# Substitutions in a minibinder against inorganic pyrophosphatase

The target was inorganic pyrophosphatase: MADFNQILTPGDVDAGIINVVNEIPEGSCHKIEWNRKVAAFQLDRVEPAIFAKPTNYGFIPQTLDEDGDELDVLLITRQPLATGVFLEAKVIGVMKFVDDGEVDDKIVCVPADDRDTGNAYNSLADLPANLIKQIEFHFNNYKALKKPGSTKVTHWGDVEEAKEVIRESIKRWNER

The starting minibinder was: GSSPEDAAIEEDERLMLEYLYLHLEELEEKIANGASPEEIEAKAEQIRDNIEFLLDYLEQKRQ

The predicted pose of the binder on its target:
């Protein structure tokens, strides 16, 4: 397995086009994470069915968020995307998120070349309202059975706010 | 929000039921928008799986 952080850059952030590596297919209960130490995907745990991921879930290579992992993304597609597939994605916004008091924001994106649905989505306002509700409910509550109140979606930011979050995470990666 | 003494349903149970309602809304939208029988069946099966999880969860709490 190739180390994505050695092969892929974050992309062209100023253009709003980023590189994404998918970890968890939409609808999966398998909490699959990139393990940098062994350059492989590892199953951390199996989640309860009710907390299946509401979107594809992955990361931007060569980024570092405040918790020491790569910056996470929520990747919107109509069909699940397999683990380990990488792509160019268009940034459409950011979910500002706190987990146990730490910032853990998620970039919201679509494939840069999605001839099914992605060309219709240029901002969060273009997404179905029910999808936004499902994402927010998931992230507010997926730990609630064991750690009530430990997570919170604080607000949804636009494309420019998302780009600033990405730039800060790239800077943090470069200064490591 | 409501106090525990005023609610017949525990807060964690209410959260799971609210999430089930969001999935039901999605199913209704798919039907209205002409989703394929396969898409409708897949969403319905997901809802059934979530209900089964809740029922098992409630049973375990009482033990």
């Amino acid at each position: 397995m190739a180390d994505f952080n050695q092969i892929l850059t974050p992309g062209d952030v100023d253009a709003g086009i980023i590189n994404v590596v998918n970890e968890i297919p939409e609808g999966s209960c398998h909490k699959i994470e990139w393990n940098r130490k062994v350059a492989a995907f590892q199953l951390d745990r199996v989640e309860p069915a009710i907390f299946a991921k509401p979107t594809n879930y992955g990361f931007i290579p060569q980024t570092l968020d405040e918790d020491g992992d790569e910056l996470d993304v929520l990747l919107i597609t109509r069909q699940p995307l397999a683990t380990g597939v990488f792509l160019e994605a268009k940034v459409i916004g950011v979910m500002k998120f706190v987990d146990d008091g730490e910032v853990d924001d998620k970039i919201v994106c679509v494939p840069a070349d999605d001839r099914d649905t992605g060309n219709a989505y240029n901002s969060l306002a273009d997404l179905p309202a029910n999808l936004i509700k499902q994402i927010e409910f998931h992230f507010n509550n997926y730990k609630a059975l064991k750690k009530p109140g430990s997570t919170k979606v604080t607000h949804w930011g636009d494309v420019e706010e998302a780009k600033e979050v990405i730039r800060e995470s790239i800077k943090r990666w470069n200064e490591r | 929000g409501s106090s525990p003494e005023d609610a017949a349903i525990e807060e964690d149970e209410r959260l799971m039921l609210e999430y089930l309602y969001l999935h039901l809304e999605e199913l209704e939208e798919k039907i209205a928008n002409g989703a394929s029988p396969e898409e409708i069946e897949a969403k319905a099966e997901q809802i059934r799986d979530n209900i089964e999880f809740l029922l098992d969860y409630l049973e375990q709490k009482r033990q």

All structures and binding outcomes here are predictions from a modeled interface, not measurements.

## Round 1: L15I

Leu15, on the binder's first helix, rested against the target's Phe137 and Asn141. Replacing it with isoleucine was predicted to strengthen binding, and this variant became the template, the best design so far and the basis for further substitutions.

Ile15 kept the contact with Asn141 and exchanged Phe137 for the target's Ala144. Nearby, binder Tyr19 left target Gln134, met Phe51 and formed hydrogen bonds with His138, while binder Leu22 lost its contacts with target Asn130 and Lys133. Branching closer to the backbone may have let the helix settle in a way that favored Tyr19.

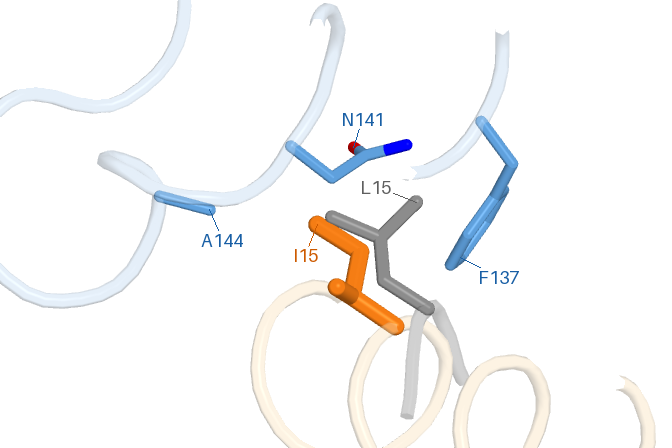
L15I, with the old side chain in gray, the new one in orange and target residues Phe137, Asn141 and Ala144 in blue. Here and below, any dashes link polar atoms that lie close in one sampled model; only those that persist from model to model count as bonds in the text.

## Round 2: Y19S

Serine replaced the first helix's Tyr19, which touched target Ile50, Phe51, Phe137, His138 and Asn141 and hydrogen-bonded to the side chain and backbone of His138. The variant was expected to be a weaker binder than the template. It could not be placed reliably on the target, but serine was probably too short to span the loop and helix that tyrosine had connected.

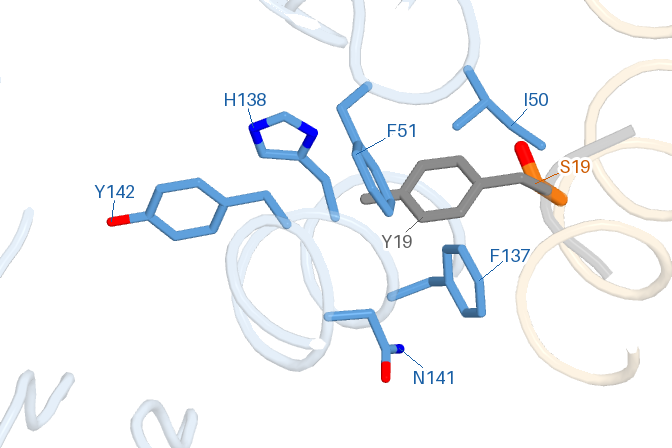
Y19S beside target Ile50, Phe51, Phe137 and His138.

## Round 3: Y19Q

The same binder tyrosine, lying between the target's Ile50 loop and His138 helix, was changed to glutamine. This was predicted to weaken binding, so Tyr19 stayed. No dependable arrangement of the complex emerged. Glutamine can form hydrogen bonds, but it presumably could not replace the broad packing surface of the ring.

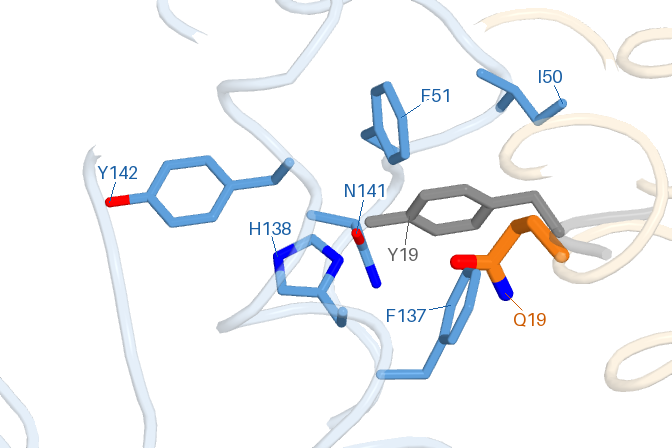
Y19Q with target Ile50, Phe51, His138 and Asn141.

## Round 4: I15Y

Binder Ile15, in contact with target Asn141 and Ala144, gave way to tyrosine. A much weaker binder was expected, and the template kept isoleucine. The variant's position on the target was uncertain, though a plausible explanation is that the large ring did not fit where the two helices met.

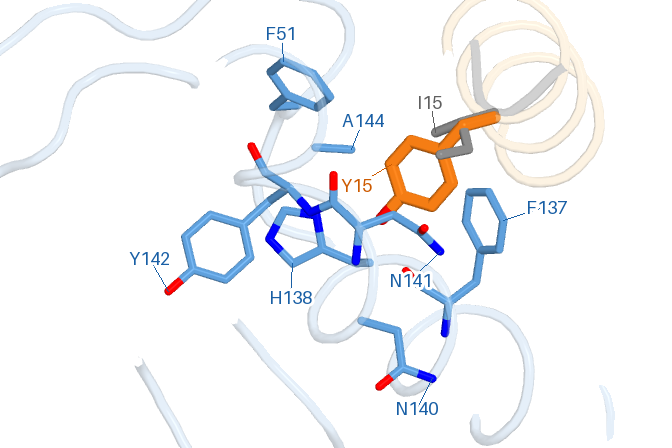
I15Y superimposed on the template's pose, near target Phe137, Asn141 and Ala144.

## Round 5: E39W

On the binder's second helix, Glu39 lay against Gln79 in a target loop. Substituting tryptophan left predicted binding about the same, and the change was not kept. Trp39 found no lasting partner, although binder Lys30 gained a hydrogen bond to the backbone of target Arg78. A large hydrophobic side chain apparently offered little without a surface to cover.

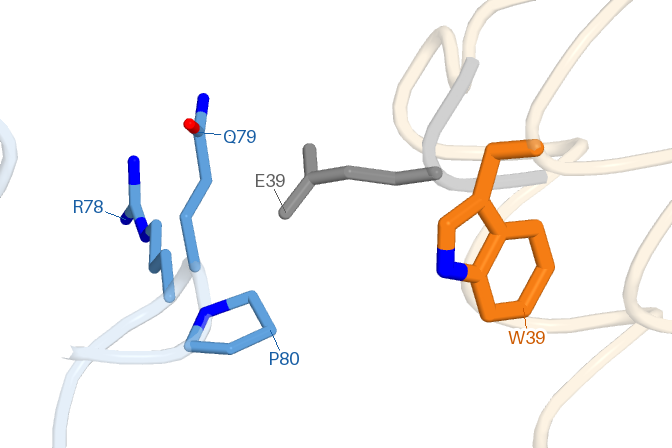
E39W near target Arg78, Gln79 and Pro80.

## Round 6: E26H

Histidine took the place of the binder's Glu26, a first-helix residue that leaned on target Gln134. The variant was expected to bind about as well as the template, which was retained. His26 also touched Gln134, and binder Tyr19 added a hydrogen bond to the backbone of target Tyr142. One polar side chain seemed simply to stand in for another.

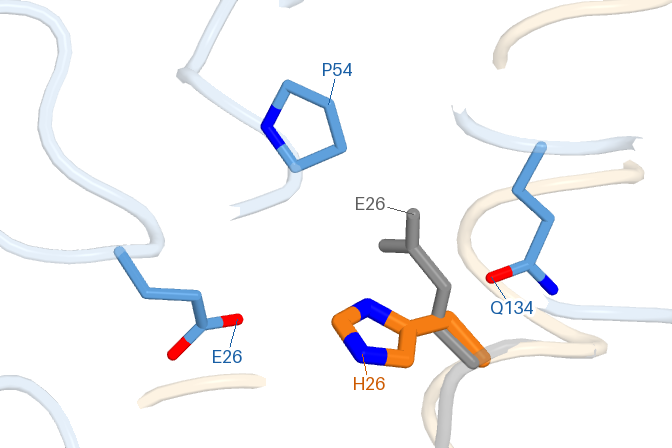
Binder substitution E26H with the target's own Glu26, Pro54 and Gln134.

## Round 7: N33D

Asn33, at the end of the binder's first helix, only grazed target Arg78. Changing it to aspartate was predicted to make little difference to binding, and the template stood. Asp33 had equally marginal contact with Arg78, perhaps too little for its negative charge to help.

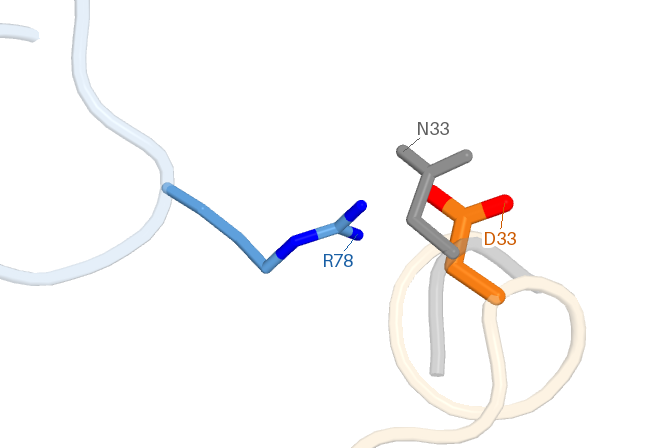
N33D alongside target Arg78.

## Round 8: L22N

The first helix's Leu22, which sat against target Gln134 and Phe137, was replaced with asparagine. The substitution was predicted to weaken binding greatly and was dropped. The modeled complex was too uncertain to give new contacts. Asparagine is close to leucine in size but polar, suggesting that the surface by Phe137 needed a hydrophobic partner.

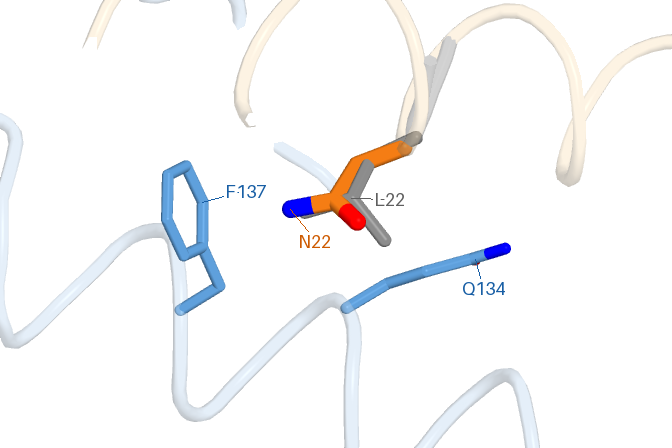
L22N overlaid on the template's pose, with target Gln134 and Phe137.

## Round 9: E26Q

Binder Glu26, still resting on target Gln134, was changed to its uncharged counterpart, glutamine. This variant was expected to be a much stronger binder and became the template, now carrying L15I and E26Q.

Gln26 itself only brushed target Pro54 and Gln134. Elsewhere, binder Met16 reached target Phe51, binder His23 met target Ile50, and Tyr19 hydrogen-bonded to the backbone of target Tyr142. Removing the charge while keeping the shape may have seated the helix better. Histidine had also removed the acid and brought the Tyr142 bond without a predicted benefit, so neither feature alone explained the gain.

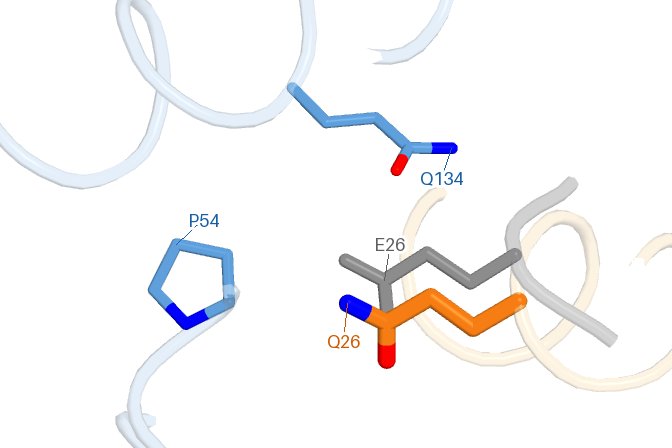
E26Q with target Pro54 and Gln134.

## Round 10: N50L

Asn50, on the binder's second helix, touched the target's Ile50 and hydrogen-bonded to its backbone. Leucine in its place was predicted to weaken binding and was not adopted.

Leu50 contacted target Ala49 and Ile50, and binder Tyr19 gained packing against target His138, but binder Leu20 and His23 no longer lay against Ile50. Leucine's side chain cannot form hydrogen bonds, and its nonpolar contact probably failed to make up for the lost link to the loop.

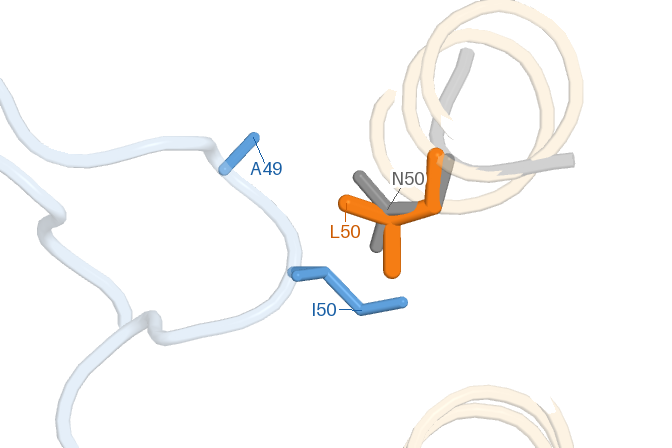
Binder substitution N50L beside target Ala49 and Ile50.

## Round 11: N50E

Glutamate was then tried in place of binder Asn50, the hydrogen-bond partner of target Ile50. The result was expected to be a far weaker binder, leaving the template unchanged.

Glu50 touched target Ala49 and Ile50 without the backbone bond. Binder His23 and Glu25 lost hydrogen bonds to target Ile50 and Gln134, respectively, and binder Met16 left target Phe51, although binder Tyr19 and Gln26 gained contacts. Like leucine, glutamate lacks asparagine's donor group, and placing a charge against this nonpolar loop likely added a further cost.

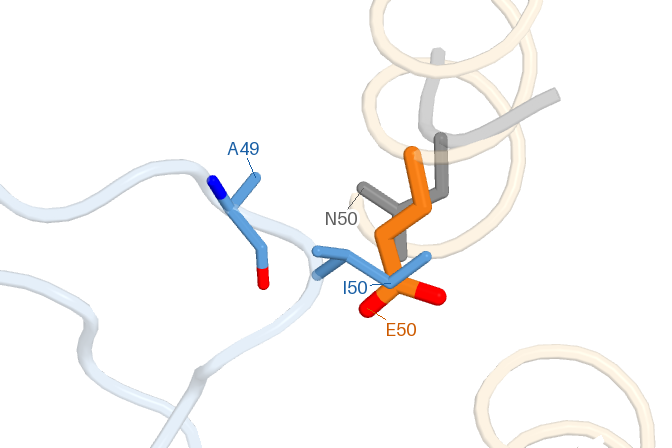
Binder substitution N50E beside target Ala49 and Ile50.

## Round 12: M16L

Met16, on the first helix, contacted target Ile50, Phe51 and Leu145. Exchanging it for leucine was predicted to strengthen binding, so M16L joined L15I and E26Q in the template.

Leu16 held on to Ile50 and Leu145 but not Phe51. Binder Asp12 also came against Leu145, while binder Ile15 lost target Ala144. These contacts did not clearly explain the gain, though the less flexible leucine may have been easier to fix in place on this hydrophobic patch.

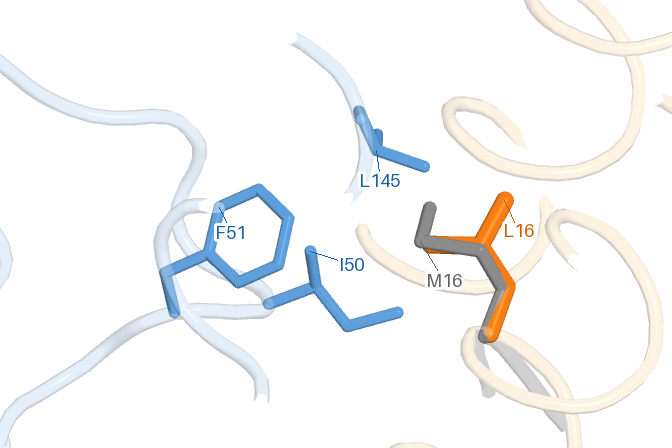
M16L among target Ile50, Phe51 and Leu145.

## Round 13: A35D

Ala35, in the loop between the binder's helices, had no consistent contact with the target. With aspartate there, predicted binding was essentially unchanged, and alanine was kept. Asp35 likewise found no partner, probably because it lay too far from the interface.

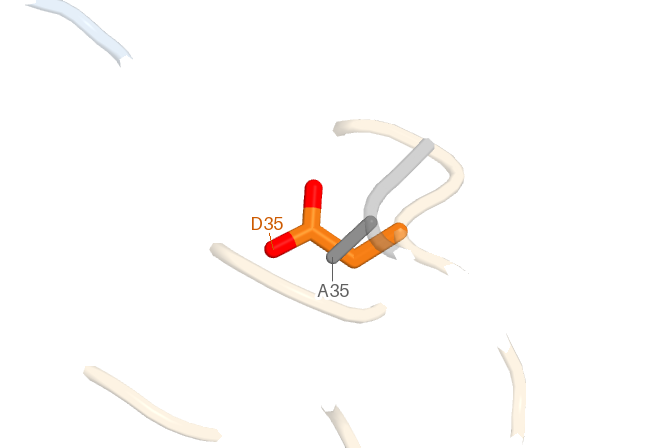
A35D, with no target residue near enough to be shown.

## Round 14: E18M

Methionine replaced Glu18, a first-helix residue lying against target Phe137. The variant was expected to be neither a stronger nor a weaker binder and was set aside. Met18 still touched Phe137, and binder Ile15 regained target Ala144, but binder Asp12 and His23 lost packing against target Leu145 and Ile50, respectively. These small shifts may have canceled out.

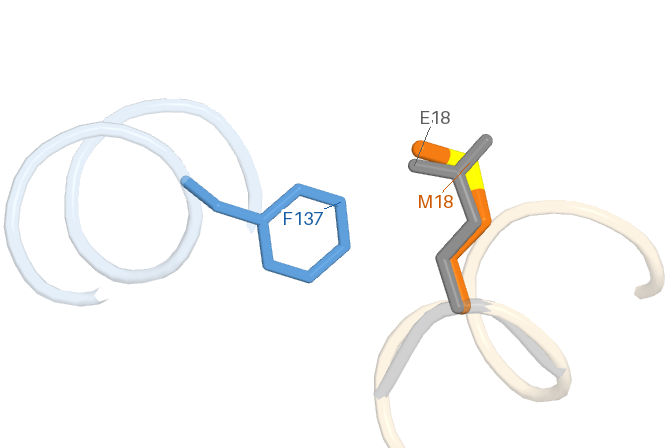
E18M next to target Phe137.

## Round 15: Y19T

In the current template, binder Tyr19 nestled among target Ile50, Phe51, Phe137 and Asn141, with hydrogen bonds to the His138 side chain and the backbones of His138 and Tyr142. Substituting threonine was predicted to weaken binding sharply, so tyrosine remained.

Thr19 retained only Ile50 and Phe51, and binder Asp12 and His23 lost packing contacts too. The short side chain reached the target's loop but not its helix, which likely accounted for the loss.

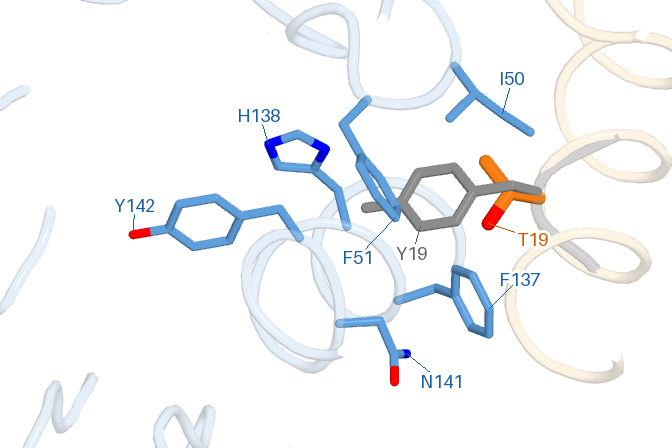
Y19T with target Ile50, Phe51, His138 and Tyr142.

## Round 16: Y19I

Isoleucine was substituted for binder Tyr19, which linked target Ile50 and Phe51 to the helix around His138. This variant was expected to be a much weaker binder and was not carried forward. It gave no trustworthy bound structure. Hydrophobic character alone apparently could not replace tyrosine's length, flat ring and hydroxyl group.

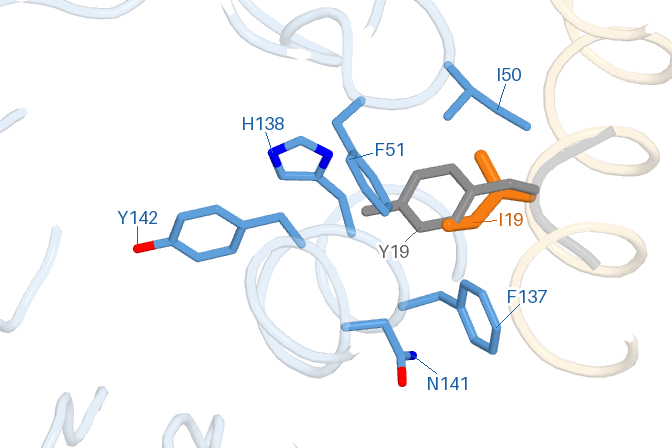
Y19I with target Ile50, Phe51, Phe137 and His138.

## The overall best design

The highest-ranked design combined L15I, M16L and E26Q, and it was expected to be a far stronger binder than the starting design. Its interface was modeled with confidence.

Its sequence was: GSSPEDAAIEEDERILLEYLYLHLEQLEEKIANGASPEEIEAKAEQIRDNIEFLLDYLEQKRQ

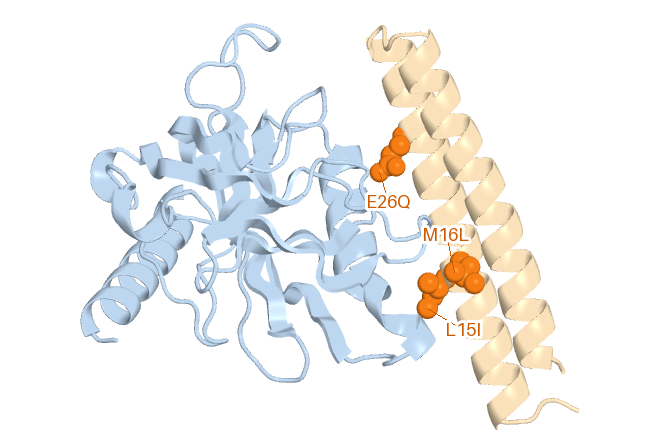
The whole final complex, with the target in pale blue, the binder in pale orange and side chains that differ from the start as orange spheres.

## What this target wants from a binder

The predictions favored a binder helix that bridged the target's Ile50 loop and its helical surface from Asn130 to Leu145. Binder Tyr19 was central, combining aromatic packing with hydrogen bonds. Around it, medium-sized aliphatic side chains were preferred: Ile15 against target Asn141, Leu16 against target Ile50 and Leu145, and Leu22 against target Gln134 and Phe137.

Neutral amides were favored at two binder positions. Gln26 ranked well above glutamate and histidine despite little direct contact, and Asn50 hydrogen-bonded to the target's loop backbone. Binder His23, Phe53 and Tyr57 also covered the target's Ile50 and Leu145 patch, and binder Glu25 and Glu29 hydrogen-bonded to target Gln134, but these positions were not varied.

The predictions argued against replacing Tyr19 with smaller residues, whether polar or nonpolar, and against a bulky ring at binder position 15, a polar residue at 22, or the loss of the hydrogen-bond donor at 50, especially to an acid. The substitutions tried at binder positions 18, 33, 35 and 39 made little difference to predicted binding.